Target, a toxin from Actinomycetota (possibly one domain of it): MEILRSAFRHGVADEDIHHALRGALAVDEVGEDPLRYLVLGPDRAGNLLELVVLDRPQGPAVIHAMGMRPKYRSLLPKGW

Starting design, a 69-residue minibinder: MKKRSFERIMRLFELALRRLASRGLISASEARRMERAYEAAKRNPHDGESRKEFIALVFRFLEYLKELD

Structure prediction before any mutation:
């Protein structure tokens, strides 16, 4: 998946973004026109990240990545 | 534009499945999981939970395909 420059503002490494996508635990549909997806998944160390994936005609792109805020914990599957 | 966004996700699923199958990289159990998720999303396009699970699955498989490049 393409990762836009804006996704690196909080210092999350490229490989950690890819790791979180590969292990995506939860997705929520957020934002409208264009639609955005909140994706929750672990980095390589097992720390949870929150990503924002932008829906685009040419394919989805990560526009934001940071450590997951506690308010999104309820979206995670049981055992996380 | 939610209808068009969901149609894009469905096309990405089809592309991912075709690429994995053509390379022999998808197990029978993963193929059945993807098919069940696809059929659930298609059958219930307004069911938010089925849609979210399907989108997560598609994003995971797109990353898997990217690793194979």
């Amino acid at each position: 998946m393409e990762i836009l420059r804006s996704a690196f503002r909080h210092g999350v490494a490229d490989e950690d973004i890819h790791h979180a996508l590969r292990g995506a635990l939860a997705v929520d549909e957020v934002g409208e026109d264009p639609l955005r997806y909140l994706v929750l998944g672990p980095d390589r160390a097992g720390n949870l990240l929150e990503l924002v994936v932008l829906d685009r005609p040419q394919g989805p792109a990560v526009i934001h990545a940071m450590g997951m805020r506690p308010k999104y914990r309820s979206l995670l599957p049981k055992g996380w | 534009m939610k209808k068009r966004s969901f149609e894009r996700i469905m096309r990405l699923f089809e592309l991912a499945l075709r690429r994995l199958a053509s390379r022999g990289l998808i197990s029978a159990s993963e193929a059945r999981r993807m098919e069940r998720a696809y059929e659930a999303a298609k059958r219930n396009p307004h069911d938010g939970e089925s849609r979210k699970e399907f989108i997560a699955l598609v994003f995971r498989f797109l990353e898997y395909l990217k690793e194979l490049d």

The site ran across the target's strands, including V27, Y37, V39 and V53. It was bordered by acidic D28, E29 and D55, loop residues P57 and P60, and a helix bearing H18, L21 and R22. Binder helix 3 laid I55 and F59 on the strands and reached the target helix with E63, while binder helix 1 held target D55 through S5 and R8.

All structures and binding outcomes were computed, not measured. Each candidate was made from the best design so far, the incumbent, and compared with it.

## Candidate 1: R8K

The swap R8K in helix 1 ranked worse, so the starting design stayed. Binder R8 had formed a salt bridge with target D55 and lain against R56 and P57. Lysine kept the charge, but the complex could not be modelled with confidence. Positive charge alone was apparently not enough.

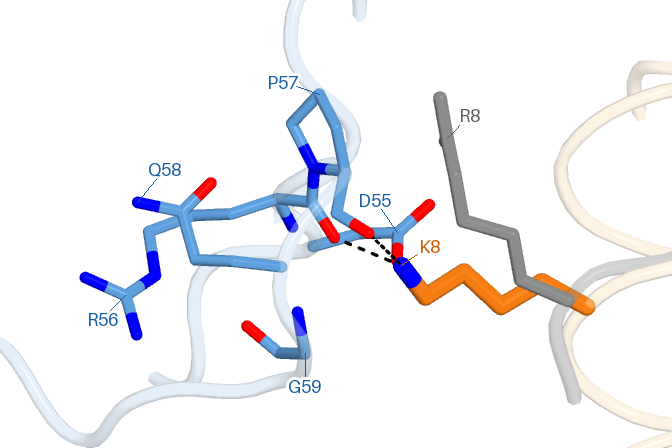
R8K near target D55, R56 and P57, with the old side chain gray, the new one orange and target residues blue. These views use one predicted model apiece and draw its polar contacts as dashes; the text counts only contacts that most of the models share.

## Candidate 2: A56K

A56K in helix 3 was predicted to boost binding and became the incumbent. Alanine had reached only target V27, whereas lysine extended along A24, L25, A26 and V27. Its long aliphatic stem probably covered surface that a methyl group left bare. Binder M1 also met target D33, and binder R60 gained a hydrogen bond to the backbone of target R22.

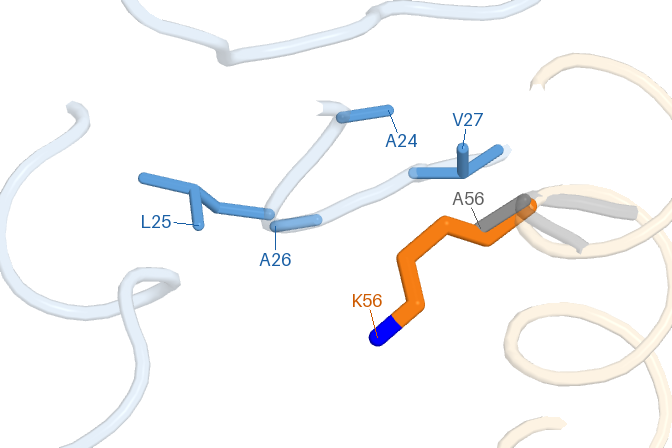
A56K beside target A24, L25, A26 and V27.

## Candidate 3: E67L

E67L, near the end of helix 3, was superior by the score and was kept. Glutamate had rested on target R22 and formed a salt bridge with it, while leucine retained only the packing. An exposed ion pair may have been worth less than nonpolar contact with the arginine's stem.

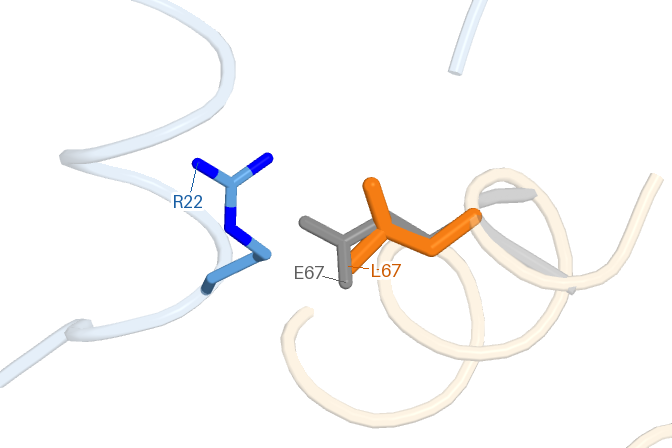
E67L beside target R22.

## Candidate 4: E63Q

In helix 3, E63Q was predicted to be deleterious and was dropped. Glutamate had hydrogen-bonded to target H18 and the backbone of target M1. Glutamine kept the H18 bond and contact with target L21 and R22 but lost the backbone bond, and binder R60 replaced L67 against R22. A carboxylate plausibly suited this basic corner better than a neutral amide.

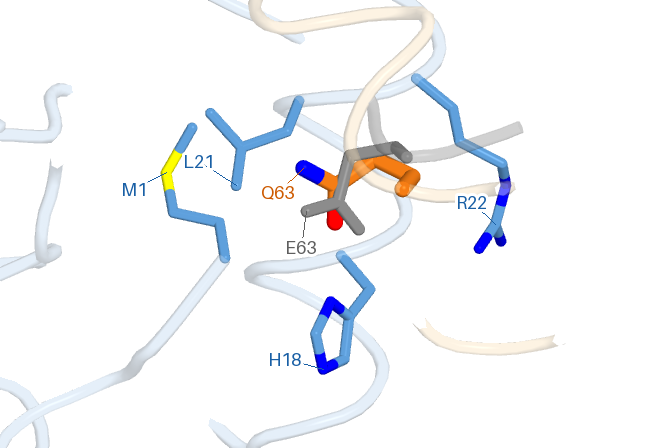
E63Q among target M1, H18, L21 and R22.

## Candidate 5: E63V

E63V ranked far worse, and glutamate stayed. Valine still touched target H18, L21 and R22, but the hydrogen bonds were gone, and binder K66 left H18. New packing by binder K52, R60 and L62 did not compensate. Together with E63Q, this suggested that the position depended on polar bonding.

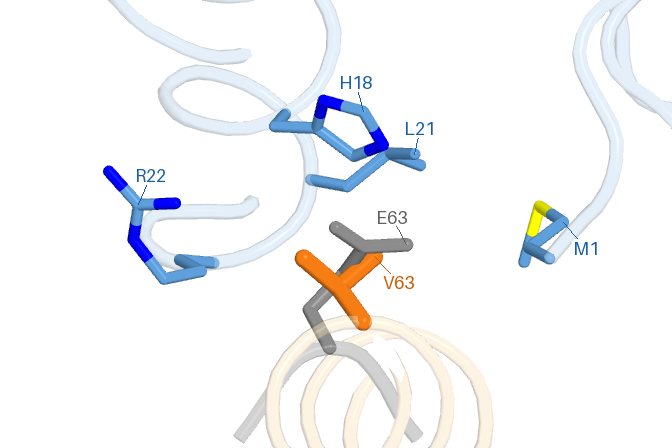
E63V among target M1, H18, L21 and R22.

## Candidate 6: F6L+I55V+R60Q+Y64R

F6L+I55V+R60Q+Y64R was predicted to be beneficial, and all four swaps were carried forward. In helix 3, V55 sat on target V27 and Y37 as isoleucine had. R60 had touched target A24 and hydrogen-bonded to the backbone of R22, whereas Q60 bonded to the backbone of A24. Binder Y64 had grazed target R22, and R64 had no lasting partner, nor did either residue at position 6 in helix 1.

Elsewhere, binder K2 gained a salt bridge with target E29, and binder K52 met target V27. No single swap could be credited.

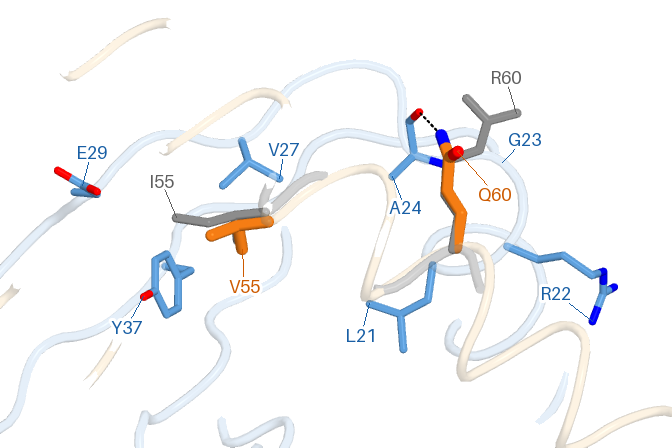
R60Q and I55V with target R22, A24, V27 and Y37.

## Candidate 7: F59S+E63S

F59S+E63S in helix 3 was far inferior by the score and was discarded. Binder F59 had nestled among target M1, Y37, V39, V53 and P60, while E63 supplied hydrogen bonds. No reliable placement emerged for the variant. Serines were probably too short for these roles, though their separate costs were unresolved.

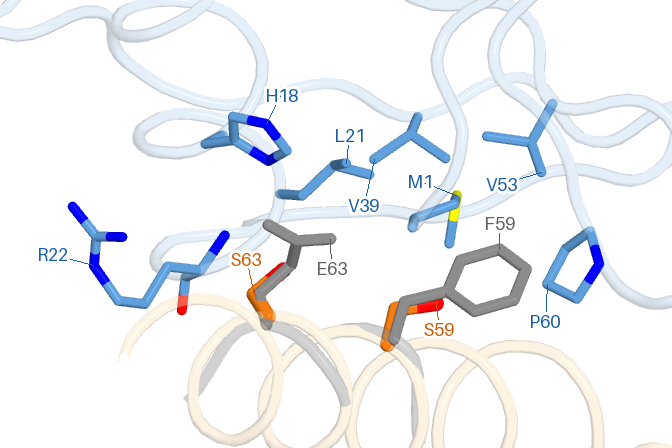
F59S+E63S laid onto the earlier design's pose, with target M1, H18, R22, V39, V53 and P60.

## Candidate 8: R8I

R8I was predicted to diminish binding sharply and was not kept. Isoleucine held no stable contact where arginine had engaged target D55, R56 and P57, and binder K2 lost target E29 and L35. Removing the salt bridge may have loosened the start of helix 1.

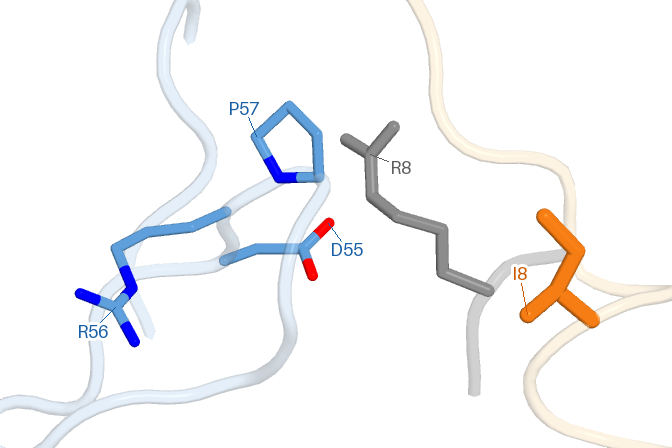
R8I near target D55, R56 and P57.

## Candidate 9: R8Q

R8Q ranked far worse, leaving the incumbent in place. Glutamine only brushed target P57, the D55 salt bridge vanished, and binder K2 again let go of target E29 and L35. A neutral polar group seemed unable to replace arginine's charge and reach.

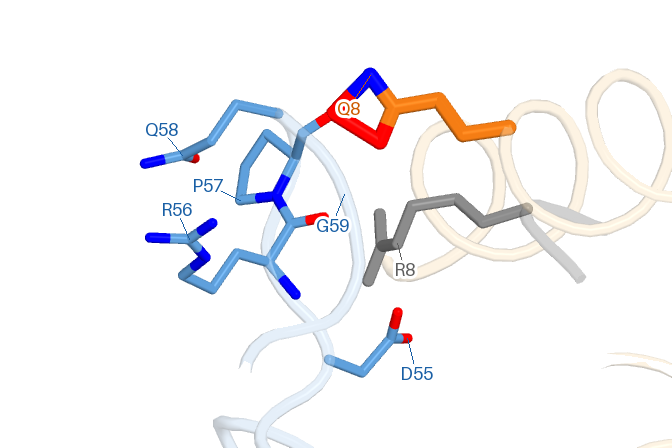
R8Q near target D55 through G59.

## Candidate 10: S5K

S5K in helix 1 was predicted to be neutral, so serine remained. Its hydrogen bonds to target Y37 and D55 gave way to a lysine salt bridge with target E32 and packing on L35. Binder K2 meanwhile lost target E29 and L35. Gains and losses apparently cancelled.

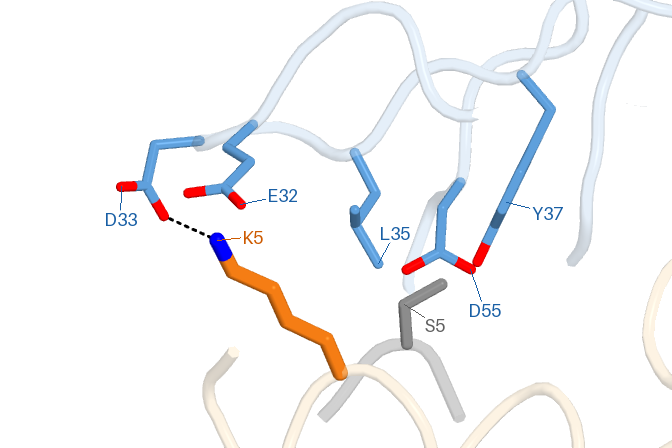
S5K with target E32, L35, Y37 and D55.

## Candidate 11: L67W

L67W ranked about level with the incumbent and was not adopted. Tryptophan leaned on target R22 just as leucine had, and the larger ring found no additional partner.

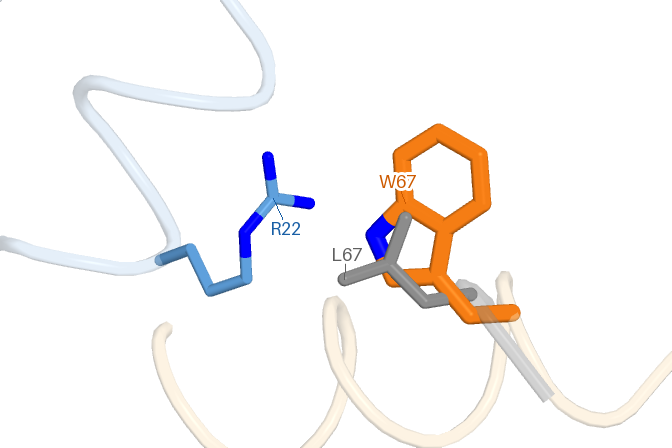
L67W beside target R22.

## Candidate 12: L25A

L25A, in a binder loop, ranked better and became the incumbent. Neither leucine nor alanine made persistent contact with the target, so the contacts did not explain the gain.

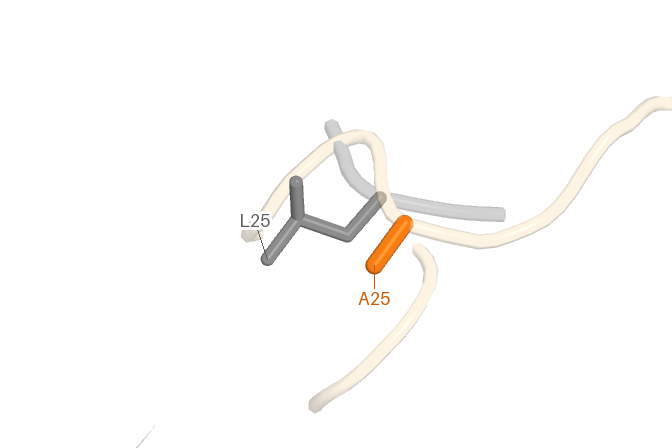
Binder swap L25A, with no target residue close enough to draw.

## Candidate 13: K56R

K56R left predicted binding about unchanged, and lysine was retained. Arginine covered the same target stretch, A24 to V27, and added a hydrogen bond to the A24 backbone, while binder E63 settled against target H18. The long stem common to lysine and arginine seemed to matter more than the tip.

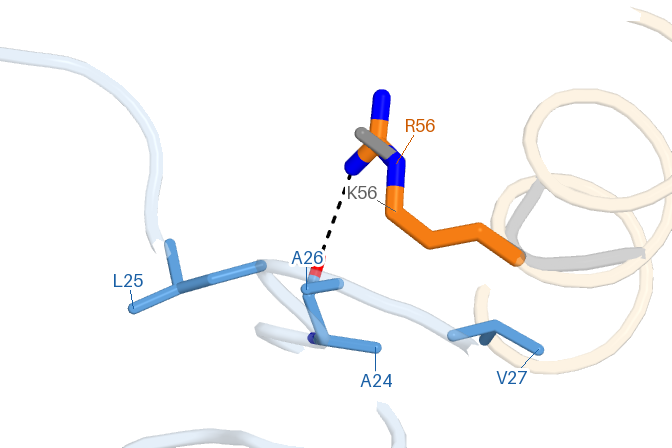
K56R beside target A24, L25, A26 and V27.

## Candidate 14: R64Y+K66L

R64Y+K66L in helix 3 was inferior by the score and was dropped. Tyrosine lost arginine's faint contact with target R22. K66 had lain against target H18, but leucine only skimmed target H18 and M1, although binder E63 gained packing on H18. Leucine may have lacked reach, but either swap could have caused the decline.

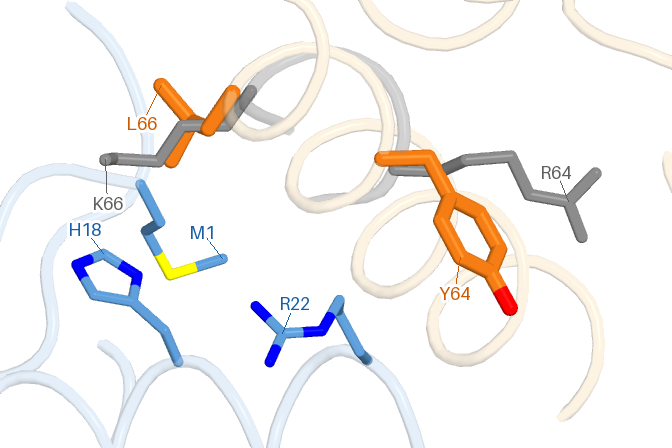
R64Y+K66L with target M1, H18 and R22.

## Candidate 15: I9M+K66M

I9M+K66M was predicted to boost binding, and both swaps were kept. In helix 1, I9 had scarcely reached target Y37, whereas M9 packed on target P60. M66 kept lysine's contact with target H18 and added target M1 and I3. Flexible, unbranched side chains plausibly fitted these nonpolar patches, though neither swap was tested alone.

Nearby, binder L62 gained target M1 and P60, and binder E63 packed on H18. Binder F59 lost target M1, E63 lost its bond to that residue's backbone, and L67 left target R22, so those contacts appeared dispensable here.

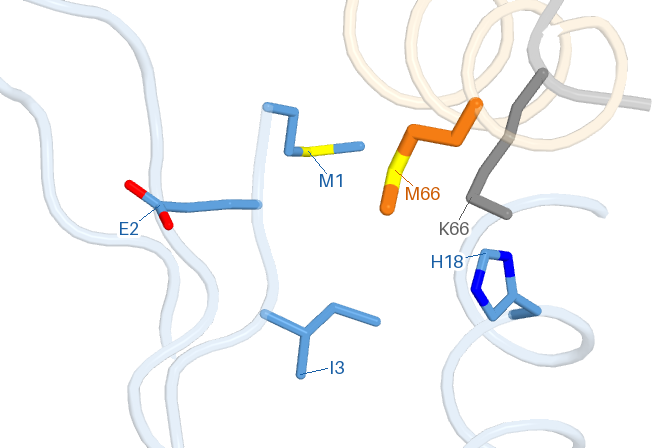
K66M with target M1, E2, I3 and H18.

## Candidate 16: K2S

K2S, at the start of helix 1, was predicted to be strongly deleterious and was rejected. Lysine's salt bridge with target E29 and packing on L35 were replaced by hydrogen bonds to E29. Binder S5 lost its bond to target D55, and binder R8 came off target R56 and P57. New contacts, including a salt bridge from binder R4 to target D33, suggested that the helix had shifted to a less favorable position.

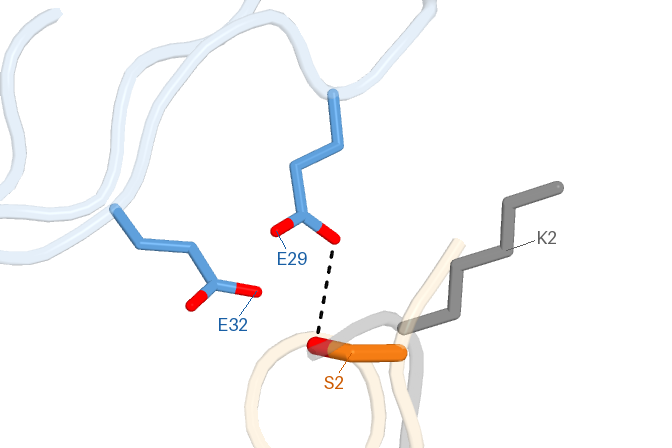
K2S near target E29 and E32, with the old binder laid onto the new pose.

## Candidate 17: A28K

A28K in helix 2 made little difference to the ranking and was not carried forward. Neither side chain engaged the target consistently, in keeping with a position outside the interface.

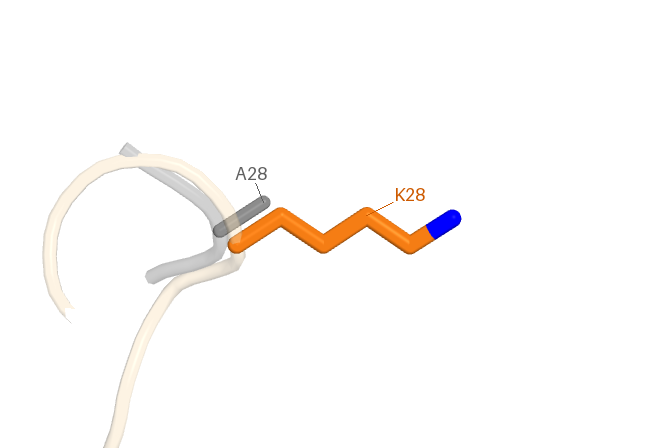
Binder swap A28K, with no target residue near enough to show.

## Candidate 18: R8L

R8L ranked worse, and arginine stayed. Leucine lost the salt bridge and only grazed target D55, R56 and P57, although binder F59 regained target M1. With lysine, isoleucine and glutamine also inferior, the position seemed to need arginine's long reach and flat, charged guanidinium group.

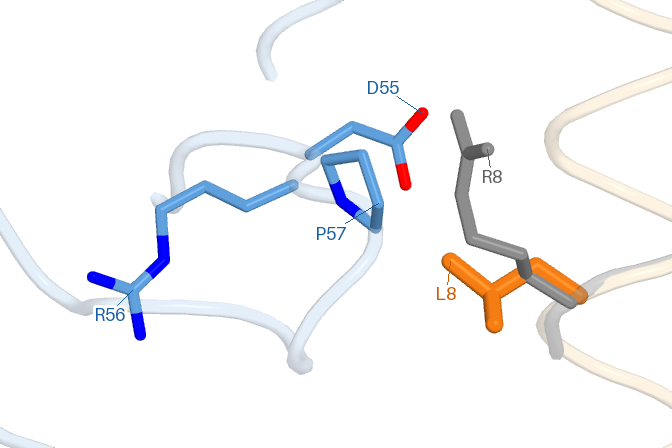
R8L near target D55, R56 and P57.

## The final design

The best design was candidate 15, which ranked far better than the start and had a confidently predicted interface. It carried F6L+I9M+L25A+I55V+A56K+R60Q+Y64R+K66M+E67L.

Final sequence: MKKRSLERMMRLFELALRRLASRGAISASEARRMERAYEAAKRNPHDGESRKEFVKLVFQFLERLMLLD

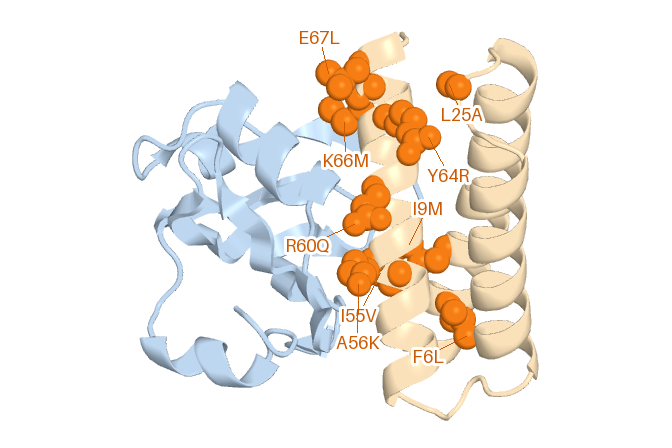
The final complex, with the target pale blue, the binder pale orange and side chains that differ from the start as orange spheres.

## What the predictions favored

The predictions favored a nonpolar center. Binder F59 covered target Y37, V39, V53 and P60, with V55 on target V27 and Y37, and M9, L12 and L62 around target P60. A long side chain at binder position 56, lysine or arginine, suited target A24 to V27. Methionine at 66, introduced together with M9, extended the packing to target M1 and I3, and leucine was preferred to glutamate at 67.

Around that center, they favored matched polar groups: binder R8 and S5 at target D55, binder K2 and R51 at target E29, binder K52 at target D28, and binder E63 between target H18 and R22. Extra bulk at binder position 67 and lysine at 5 or 28 brought no predicted gain. The binder swaps to avoid were replacing R8, even with lysine, shortening K2 to serine, neutralizing E63, and the pairs F59S+E63S and R64Y+K66L.